The target is the TfoX domain containing protein from Methylococcaceae.

Target sequence: MLSAKSPFKLSVTGEFINYLLDVLEPLGVIRHRRLFGGAGLYYDGKQFAILMDNRLYLVTDDTTRSSFERHGMLPFSYQTKRGRVLLKRYYEVPEDVMADPALLPVWARHAVNVASASAPAGRKRGKFVAGFGVT

Starting design, a nanobody numbered sequentially from its first residue: QVQLVESGGGLVQAGGSLRLSCGASGTILGIYIMGWYRQASGKQRELVASIGVMGRTKYADSVKGRFTISRDNAKNTVYLQMNSLKPEDTAVYYCKAIRFRREGDLDYWGQGTQVTVSS

Predicted complex (target, then binder):
């Protein structure tokens, strides 16, 4: 439990998190954790989403990414002292998907599957060492 | 323009019941997360109950088992059934609607309805 001594400028609200937990309930148990002023969503110990500025970004792979790109979505990025950093695996969810509680869980399931195809929870990172971006 | 209007408040004896309603003009409430909040004199506004787009409910510990939030999308209305009312439930009750959007979130409050529980 954190002290309320300073005002927090949260980039993601509790209401937004609760909204996602409501809509994504069909996926099963989703955990969330604070991340760089936003939040991450986790299924079975693996992160499948970034929440920032009350926007949802889902992890992608080569098979799912084109669906985001066809909607004109861009990768998640943030500003640092050294310039803008892109997290090329994470794409913003299109508005028509965010607005449809029947469709959003489908897109999120794909992201959960992408995250699950990497190292399982509790597995050593060594199994996932091929190539760049190894966790 | 979206407007939320609460109704059903009033004076009731302890142990009694009231049903609050929240209706809207200018939008369809079924696509919103809906919540009831209350503010007692001199206190911070607090969440009482919420209902998600898919029907998931959440309640403050102080009202669990006594209050029920529900929605009727055909009537474009959200309700708070308040049973076994206590003097500490006395407050102005507000309806809130939230919709998250890429172009900017929508966040609407009603004007509030007074609930007074006499001992």
């Amino acid at each position: 439990m954190l002290s309320a001594k300073s005002p927090f400028k949260l980039s993601v609200t509790g209401e937004f998190i609760n909204y996602l937990l409501d809509v994504l309930e069909p996926l099963g148990v989703i955990r969330h954790r604070r991340l760089f002023g936003g939040a991450g969503l986790y299924y079975d110990g693996k992160q499948f989403a970034i929440l920032m500025d009350n926007r949802l970004y889902l992890v992608t792979d080569d098979t799912t990414r084109s669906s985001f790109e066809r909607h004109g979505m861009l990768p998640f990025s943030y500003q640092t002292k050294r310039g803008r950093v892109l997290l090329k695996r994470y794409y913003e969810v299109p508005e028509d998907v965010m607005a449809d509680p029947a469709l959003l869980p489908v897109w999120a399931r794909h992201a959960v599957n992408v995250a699950s195809a990497s190292a399982p929870a509790g597995r050593k990172r060594g199994k996932f060492v091929a190539g760049f971006g190894v966790t | 323009q979206v407007q939320l209007v609460e109704s059903g408040g009033g004076l009731v004896q302890a142990g009694g019941s009231l049903r609050l309603s929240c209706g809207a003009s200018g939008t369809i409430l079924g696509i919103y997360i809906m919540g009831w909040y209350r503010q007692a004199s001199g206190k911070q506004r607090e969440l009482v109950a919420s209902i998600g787009v898919m029907g998931r409910t959440k309640y403050a510990d102080s009202v669990k088992g006594r209050f029920t939030i529900s929605r009727d999308n055909a009537k474009n209305t959200v309700y708070l059934q308040m049973n076994s009312l206590k003097p500490e439930d006395t407050a102005v009750y507000y309806c809130k609607a939230i919709r998250f959007r890429r172009e900017g979130d929508l966040d609407y409050w009603g004007q509030g309805t007074q609930v007074t529980v006499s001992s």

Every structure and every outcome described here is computed by a model, and none has been tested in an experiment.

Swapping in G to Y at position 55, R to I at position 56 and E to Y at position 103 is predicted to leave the nanobody a weaker binder of the target than the reference, the best design so far, which here is the starting design. In the reference, R56 in the second binding loop (CDR2) lies against target L21 and D22 and makes a backbone hydrogen bond to D22, while G55 only grazes D22. E103, in the third loop (CDR3), sits near target E95, a like charge. The model finds no clear placement for the mutant, so its contacts cannot be read. Losing the positive charge of R56 beside D22 may contribute, but the three swaps are not separated. The reference stands.

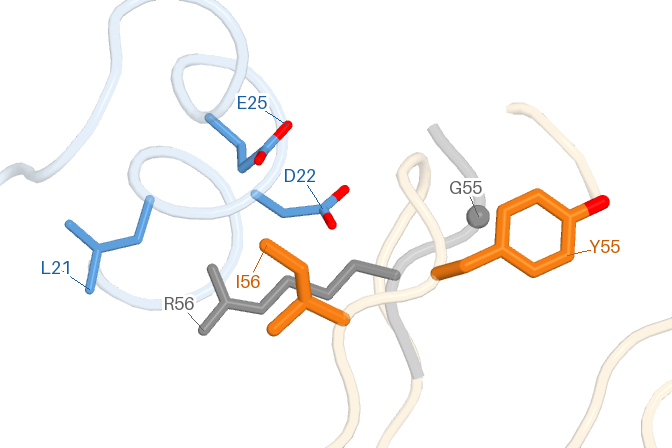
The swaps R to I at position 56 and G to Y at position 55, with the old side chains in gray, the new ones in orange and target residues L21, D22 and E25 in blue. Only one of the repeated predictions is pictured each time, with dashes for its possible hydrogen bonds; the text counts only contacts that most of the models share.

Adding V to I at position 53, M to K at position 54 and K to D at position 58, all in CDR2, should make binding no different, by the model's estimate. I53 keeps the backbone hydrogen bond of V53 to target D22 and also touches Y19 and P101. K54 keeps its own backbone bond to D22 but gives up the contacts of M54 with V23 and P101. Position 58 only brushes target N18 before and after. The gains and losses may simply offset one another. None of the three swaps is carried forward.

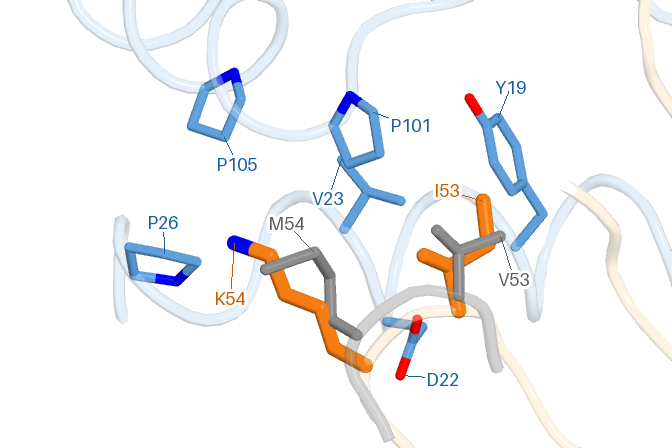
The swaps M to K at position 54 and V to I at position 53, near target residues Y19, D22, V23 and P101.

The binder with M to G at position 54 underperforms the reference in the prediction. M54 in the reference rests on target D22, V23 and P101, and its backbone hydrogen-bonds to D22. The mutant has no reliable modelled pose, so it is unclear which of these contacts survive. Glycine has no side chain to cover V23 and P101, which is a likely reason for the decline. As a single swap, this does isolate the position: the model favors some side chain here. M54 stays.

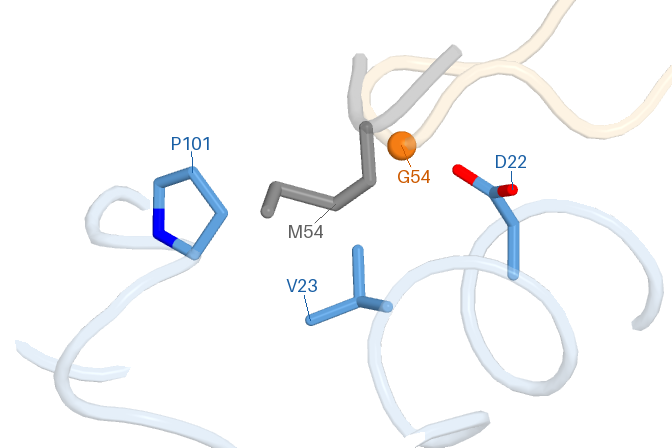
The swap M to G at position 54, near target residues D22, V23 and P101.

Affinity annotation (F to G at position 100): a predicted decline from the reference. F100 lies in CDR3, where its ring covers target E15, F16, Y19 and N54. With glycine, the model does not commit to a binding pose. The probable cause is the loss of a large aromatic surface that had been set against two aromatic residues of the target, F16 and Y19. F100 is retained.

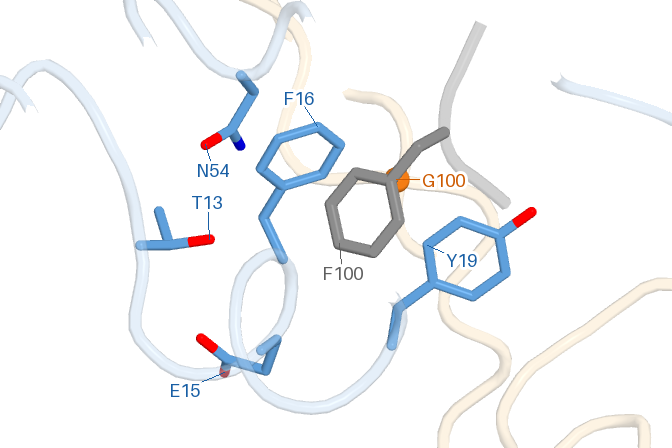
The swap F to G at position 100, laid onto the earlier design's pose, near target residues E15, F16, Y19 and N54.

Swapping in R to E at position 102 is predicted to leave the nanobody a weaker binder of the target than the reference. R102, also in CDR3, forms a salt bridge with target E92, touches M73 and E95, and makes a backbone hydrogen bond to E95. It does all this despite lying close to R55, a like charge. Glutamate reverses the charge, and no dependable pose emerges. Repulsion from E92 and E95 is the likely problem, even though R55 might have been expected to welcome a negative group. R102 remains.

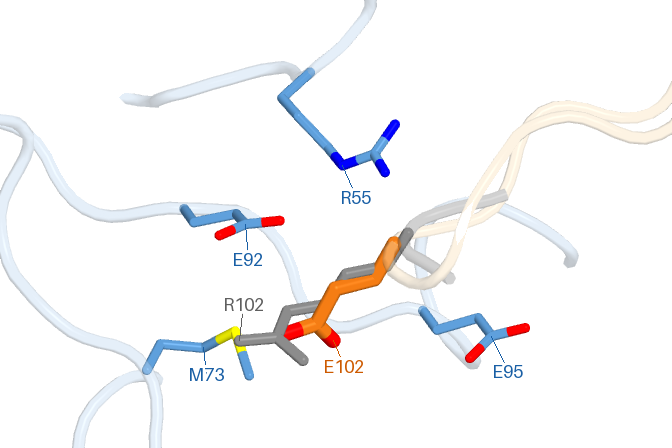
The swap R to E at position 102, near target residues R55, M73, E92 and E95.

Adding F to E at position 100 should make binding weaker, according to the model. This mutant returns to the ring that covers target E15, F16, Y19 and N54, and replaces it with a charged side chain. Again the modelled pose is too uncertain to interpret. Glutamate offers no aromatic surface to F16 and Y19 and would bring a second negative charge towards E15, which plausibly accounts for the decline. The reference keeps F100.

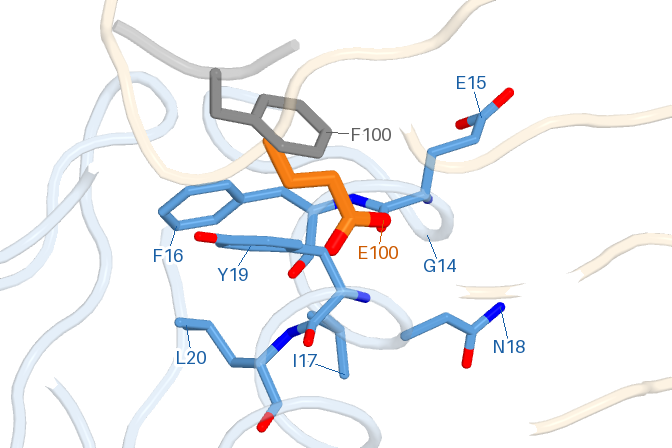
The swap F to E at position 100, laid onto the earlier design's pose, near target residues E15, F16 and Y19.

The binder with I to A at position 33, M to L at position 54 and D to N at position 105 underperforms the reference in the prediction. I33, in the first loop (CDR1), touches target Y19. M54 covers D22, V23 and P101, and D105 in CDR3 hydrogen-bonds to N54 of the target. The model gives the mutant no trustworthy placement. Alanine's smaller side chain would cover less of Y19, which may matter, but the result belongs to the trio and cannot be assigned to one swap. All three original residues stay.

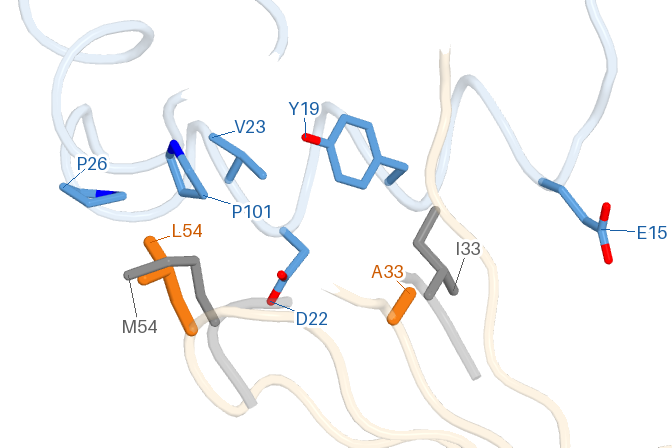
The swaps M to L at position 54 and I to A at position 33, near target residues Y19, D22, V23 and P101.

Affinity annotation (I to M at position 33, M to K at position 54, E to L at position 103): a large predicted improvement over the reference. M33 keeps the contact with target Y19 and adds E15. K54 retains its backbone hydrogen bond to D22, still touches D22 and V23, and exchanges P101 for P26. L103 replaces a like charge near E95 with side-chain contact and a backbone hydrogen bond to that residue. Elsewhere, R99 gains a hydrogen bond to the backbone of target A99 and R101 a salt bridge with E95, while I98 loses its contact with E15. Removing the negative charge at 103 is a reasonable partial explanation, though the swaps were made together. All three carry forward into a new reference.

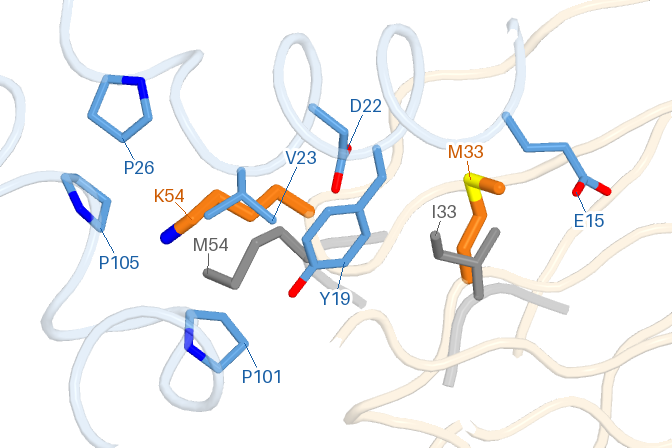
The swaps M to K at position 54 and I to M at position 33, near target residues E15, Y19, D22, V23 and P26.

Swapping in R to G at position 56, F to L at position 100 and L to K at position 103 is predicted to leave the nanobody a much weaker binder of the target than the new reference. There, R56 contacts target L21 and D22, F100 covers E15, F16 and Y19, and L103 lies against E95. The mutant's pose is unresolved. Leucine is greasy but not aromatic, so it may be a poor stand-in for F100 against F16 and Y19. How much each swap costs remains unknown, and none is kept.

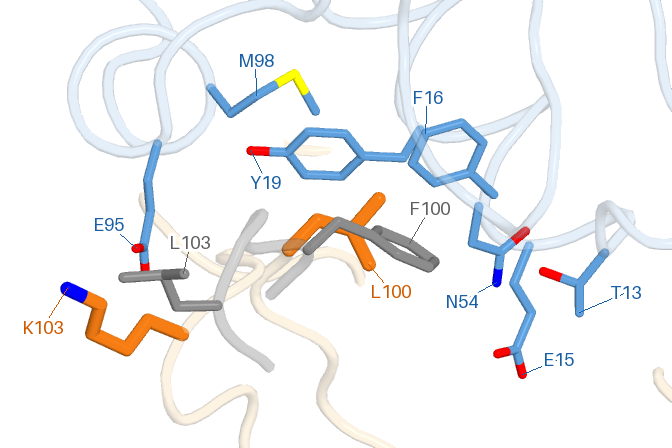
The swaps F to L at position 100 and L to K at position 103, near target residues E15, F16, Y19 and E95.

Adding K to N at position 58 should make binding no different, in the model's estimate. K58 sits at the edge of CDR2 contact and only grazes target N18, and N58 does the same. With so little contact to lose, exchanging a charged side chain for a neutral polar one probably has little effect on the interface. K58 stays in the reference.

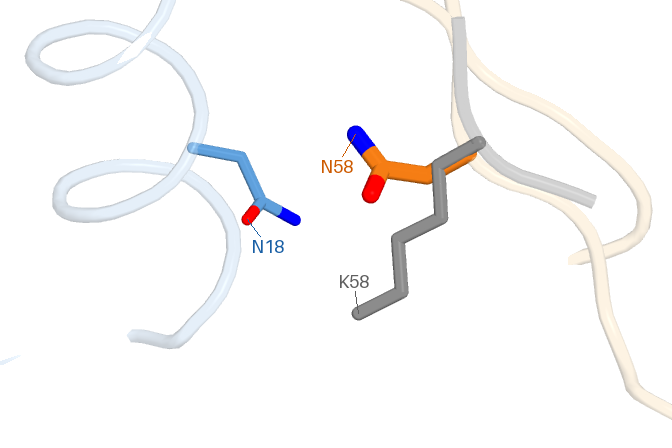
The swap K to N at position 58, near target residue N18.

The binder with R to K at position 102 underperforms the reference in the prediction. Yet K102 reproduces the listed contacts of R102: the salt bridge with target E92, the contacts with M73, E92 and E95, the backbone hydrogen bond to E95, and the uneasy closeness to R55. The positive charge is preserved too. The contacts therefore do not explain the decline. R102 is kept.

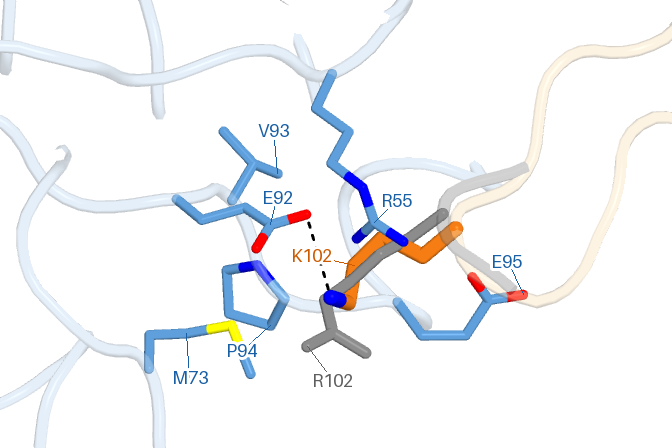
The swap R to K at position 102, near target residues R55, M73, E92 and E95.

Affinity annotation (R to F at position 102): a large predicted decline from the reference. F102 still touches target E92 and E95 and now lies against R55, but it loses M73 and the salt bridge with E92. Its backbone hydrogen bond moves from E95 to R55. M33 picks up a contact with N18. The likely cost is charge: a neutral ring cannot replace arginine's pairing with E92. R102 stays once more.

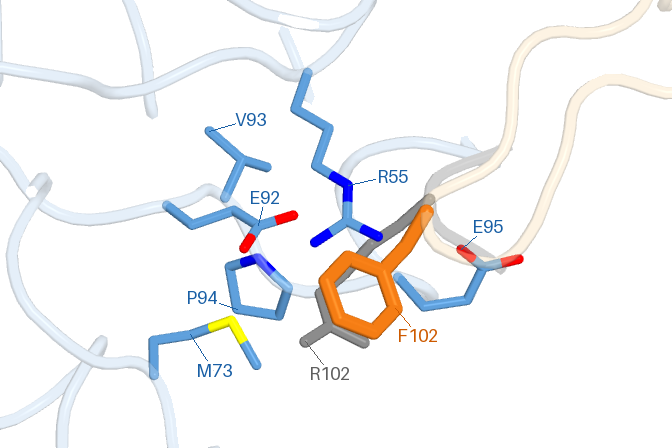
The swap R to F at position 102, near target residues R55, M73, E92 and E95.

Swapping in V to M at position 53, R to N at position 56 and F to H at position 100 is predicted to leave the nanobody a much weaker binder of the target than the reference. V53 touches target P101 and makes a backbone hydrogen bond to D22, R56 contacts L21 and D22, and F100 covers E15, F16 and Y19. No clear pose survives the three swaps. Histidine is aromatic but smaller and more polar than phenylalanine, which may suit F16 and Y19 less well. The separate effects stay unresolved, and the reference is unchanged.

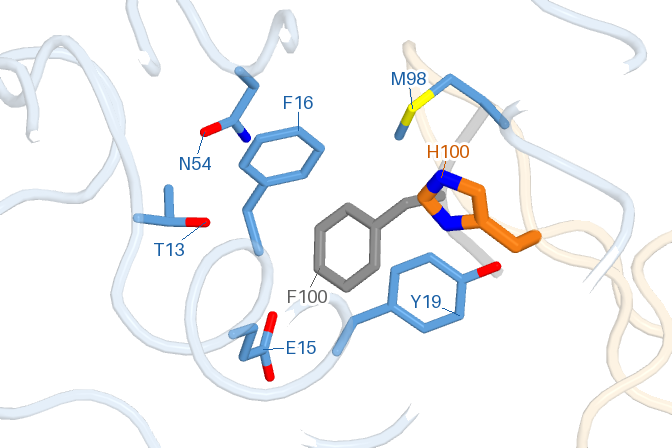
The swap F to H at position 100, near target residues E15, F16, Y19 and N54.

Adding D to E at position 107 should make binding tighter, by the model's estimate. Position 107 is in CDR3 but has no steady contact with the target, either as D or as E. The swap keeps the negative charge and lengthens the side chain slightly. The one recorded gain is elsewhere, where I98 again lies against target E15. That contact alone does not establish why the mutant improves. E107 is carried forward, and this design becomes the reference.

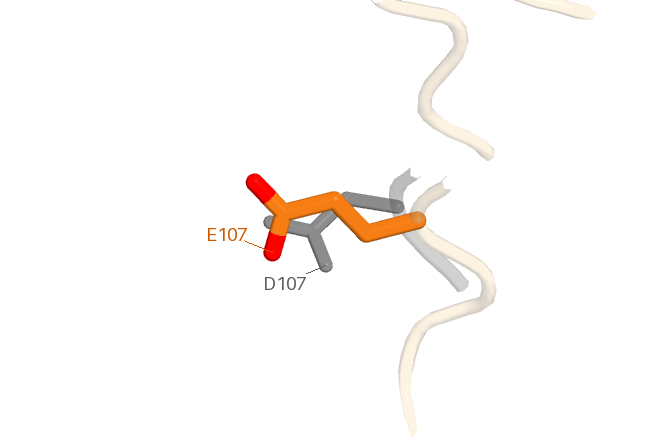
The swap D to E at position 107, with no target residue close enough to be drawn.

The binder with R to E at position 56, R to K at position 102 and L to I at position 103 falls far below the reference in the prediction. E56 keeps the backbone hydrogen bond to target D22 but loses L21 and comes close to E25, a like charge. K102 keeps most contacts of R102 but not the salt bridge with E92. I103 preserves both the side-chain contact and the backbone hydrogen bond of L103 to E95. Weakened charge pairing with an acidic surface is the likely theme, though the shares of the three swaps cannot be divided. None is adopted.

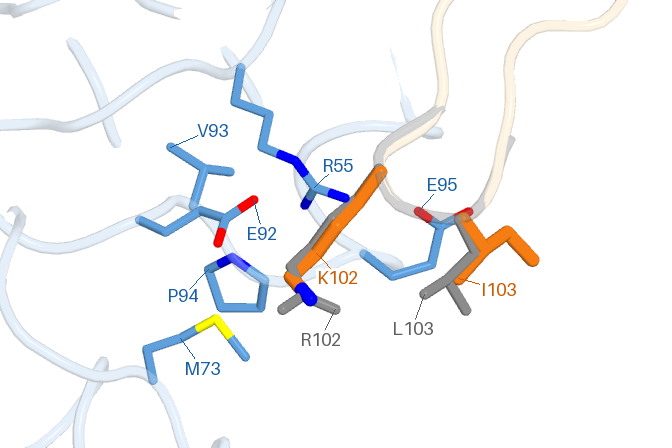
The swaps R to K at position 102 and L to I at position 103, near target residues R55, M73, E92 and E95.

The best design overall is therefore the starting nanobody with M33, K54, L103 and E107, and it is predicted to bind far better than the start.

Final design: QVQLVESGGGLVQAGGSLRLSCGASGTILGIYMMGWYRQASGKQRELVASIGVKGRTKYADSVKGRFTISRDNAKNTVYLQMNSLKPEDTAVYYCKAIRFRRLGDLEYWGQGTQVTVSS

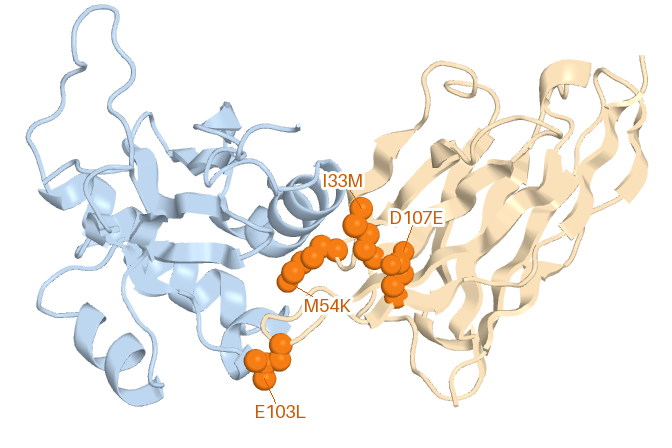
The whole final complex, with the target in pale blue, the binder in pale orange and the side chains that differ from the start as orange spheres.

Taken together, the predictions favor a binder that meets this target with one large aromatic residue, well-placed positive charge and greasy side chains around them. Position 100 carries the clearest aromatic demand: F covers E15, F16 and Y19, and G and E each lose on their own. L and H appear only in losing groups. Position 102 favors R beside E92 and E95. E, K and F all lose there singly, so positive charge seems necessary but not sufficient.

In CDR2, the backbone around positions 53 to 56 holds D22. Position 54 needs a side chain, since G alone loses; K is present in the best design, but its own contribution is not isolated. R56 is worth keeping, as I, G, N and E all occur in losing groups, though never alone. Position 58 looks tolerant.

M at position 33 and L at position 103 fit the greasy contacts beside Y19 and E95, again with shared credit. K96 pairs with E15 throughout the best designs and was never varied, so keeping it is the cautious choice. E at position 107 is favored for reasons the contacts leave open. The main things to avoid are added negative charge facing E15, E25, E92 or E95, and the loss of the ring at position 100.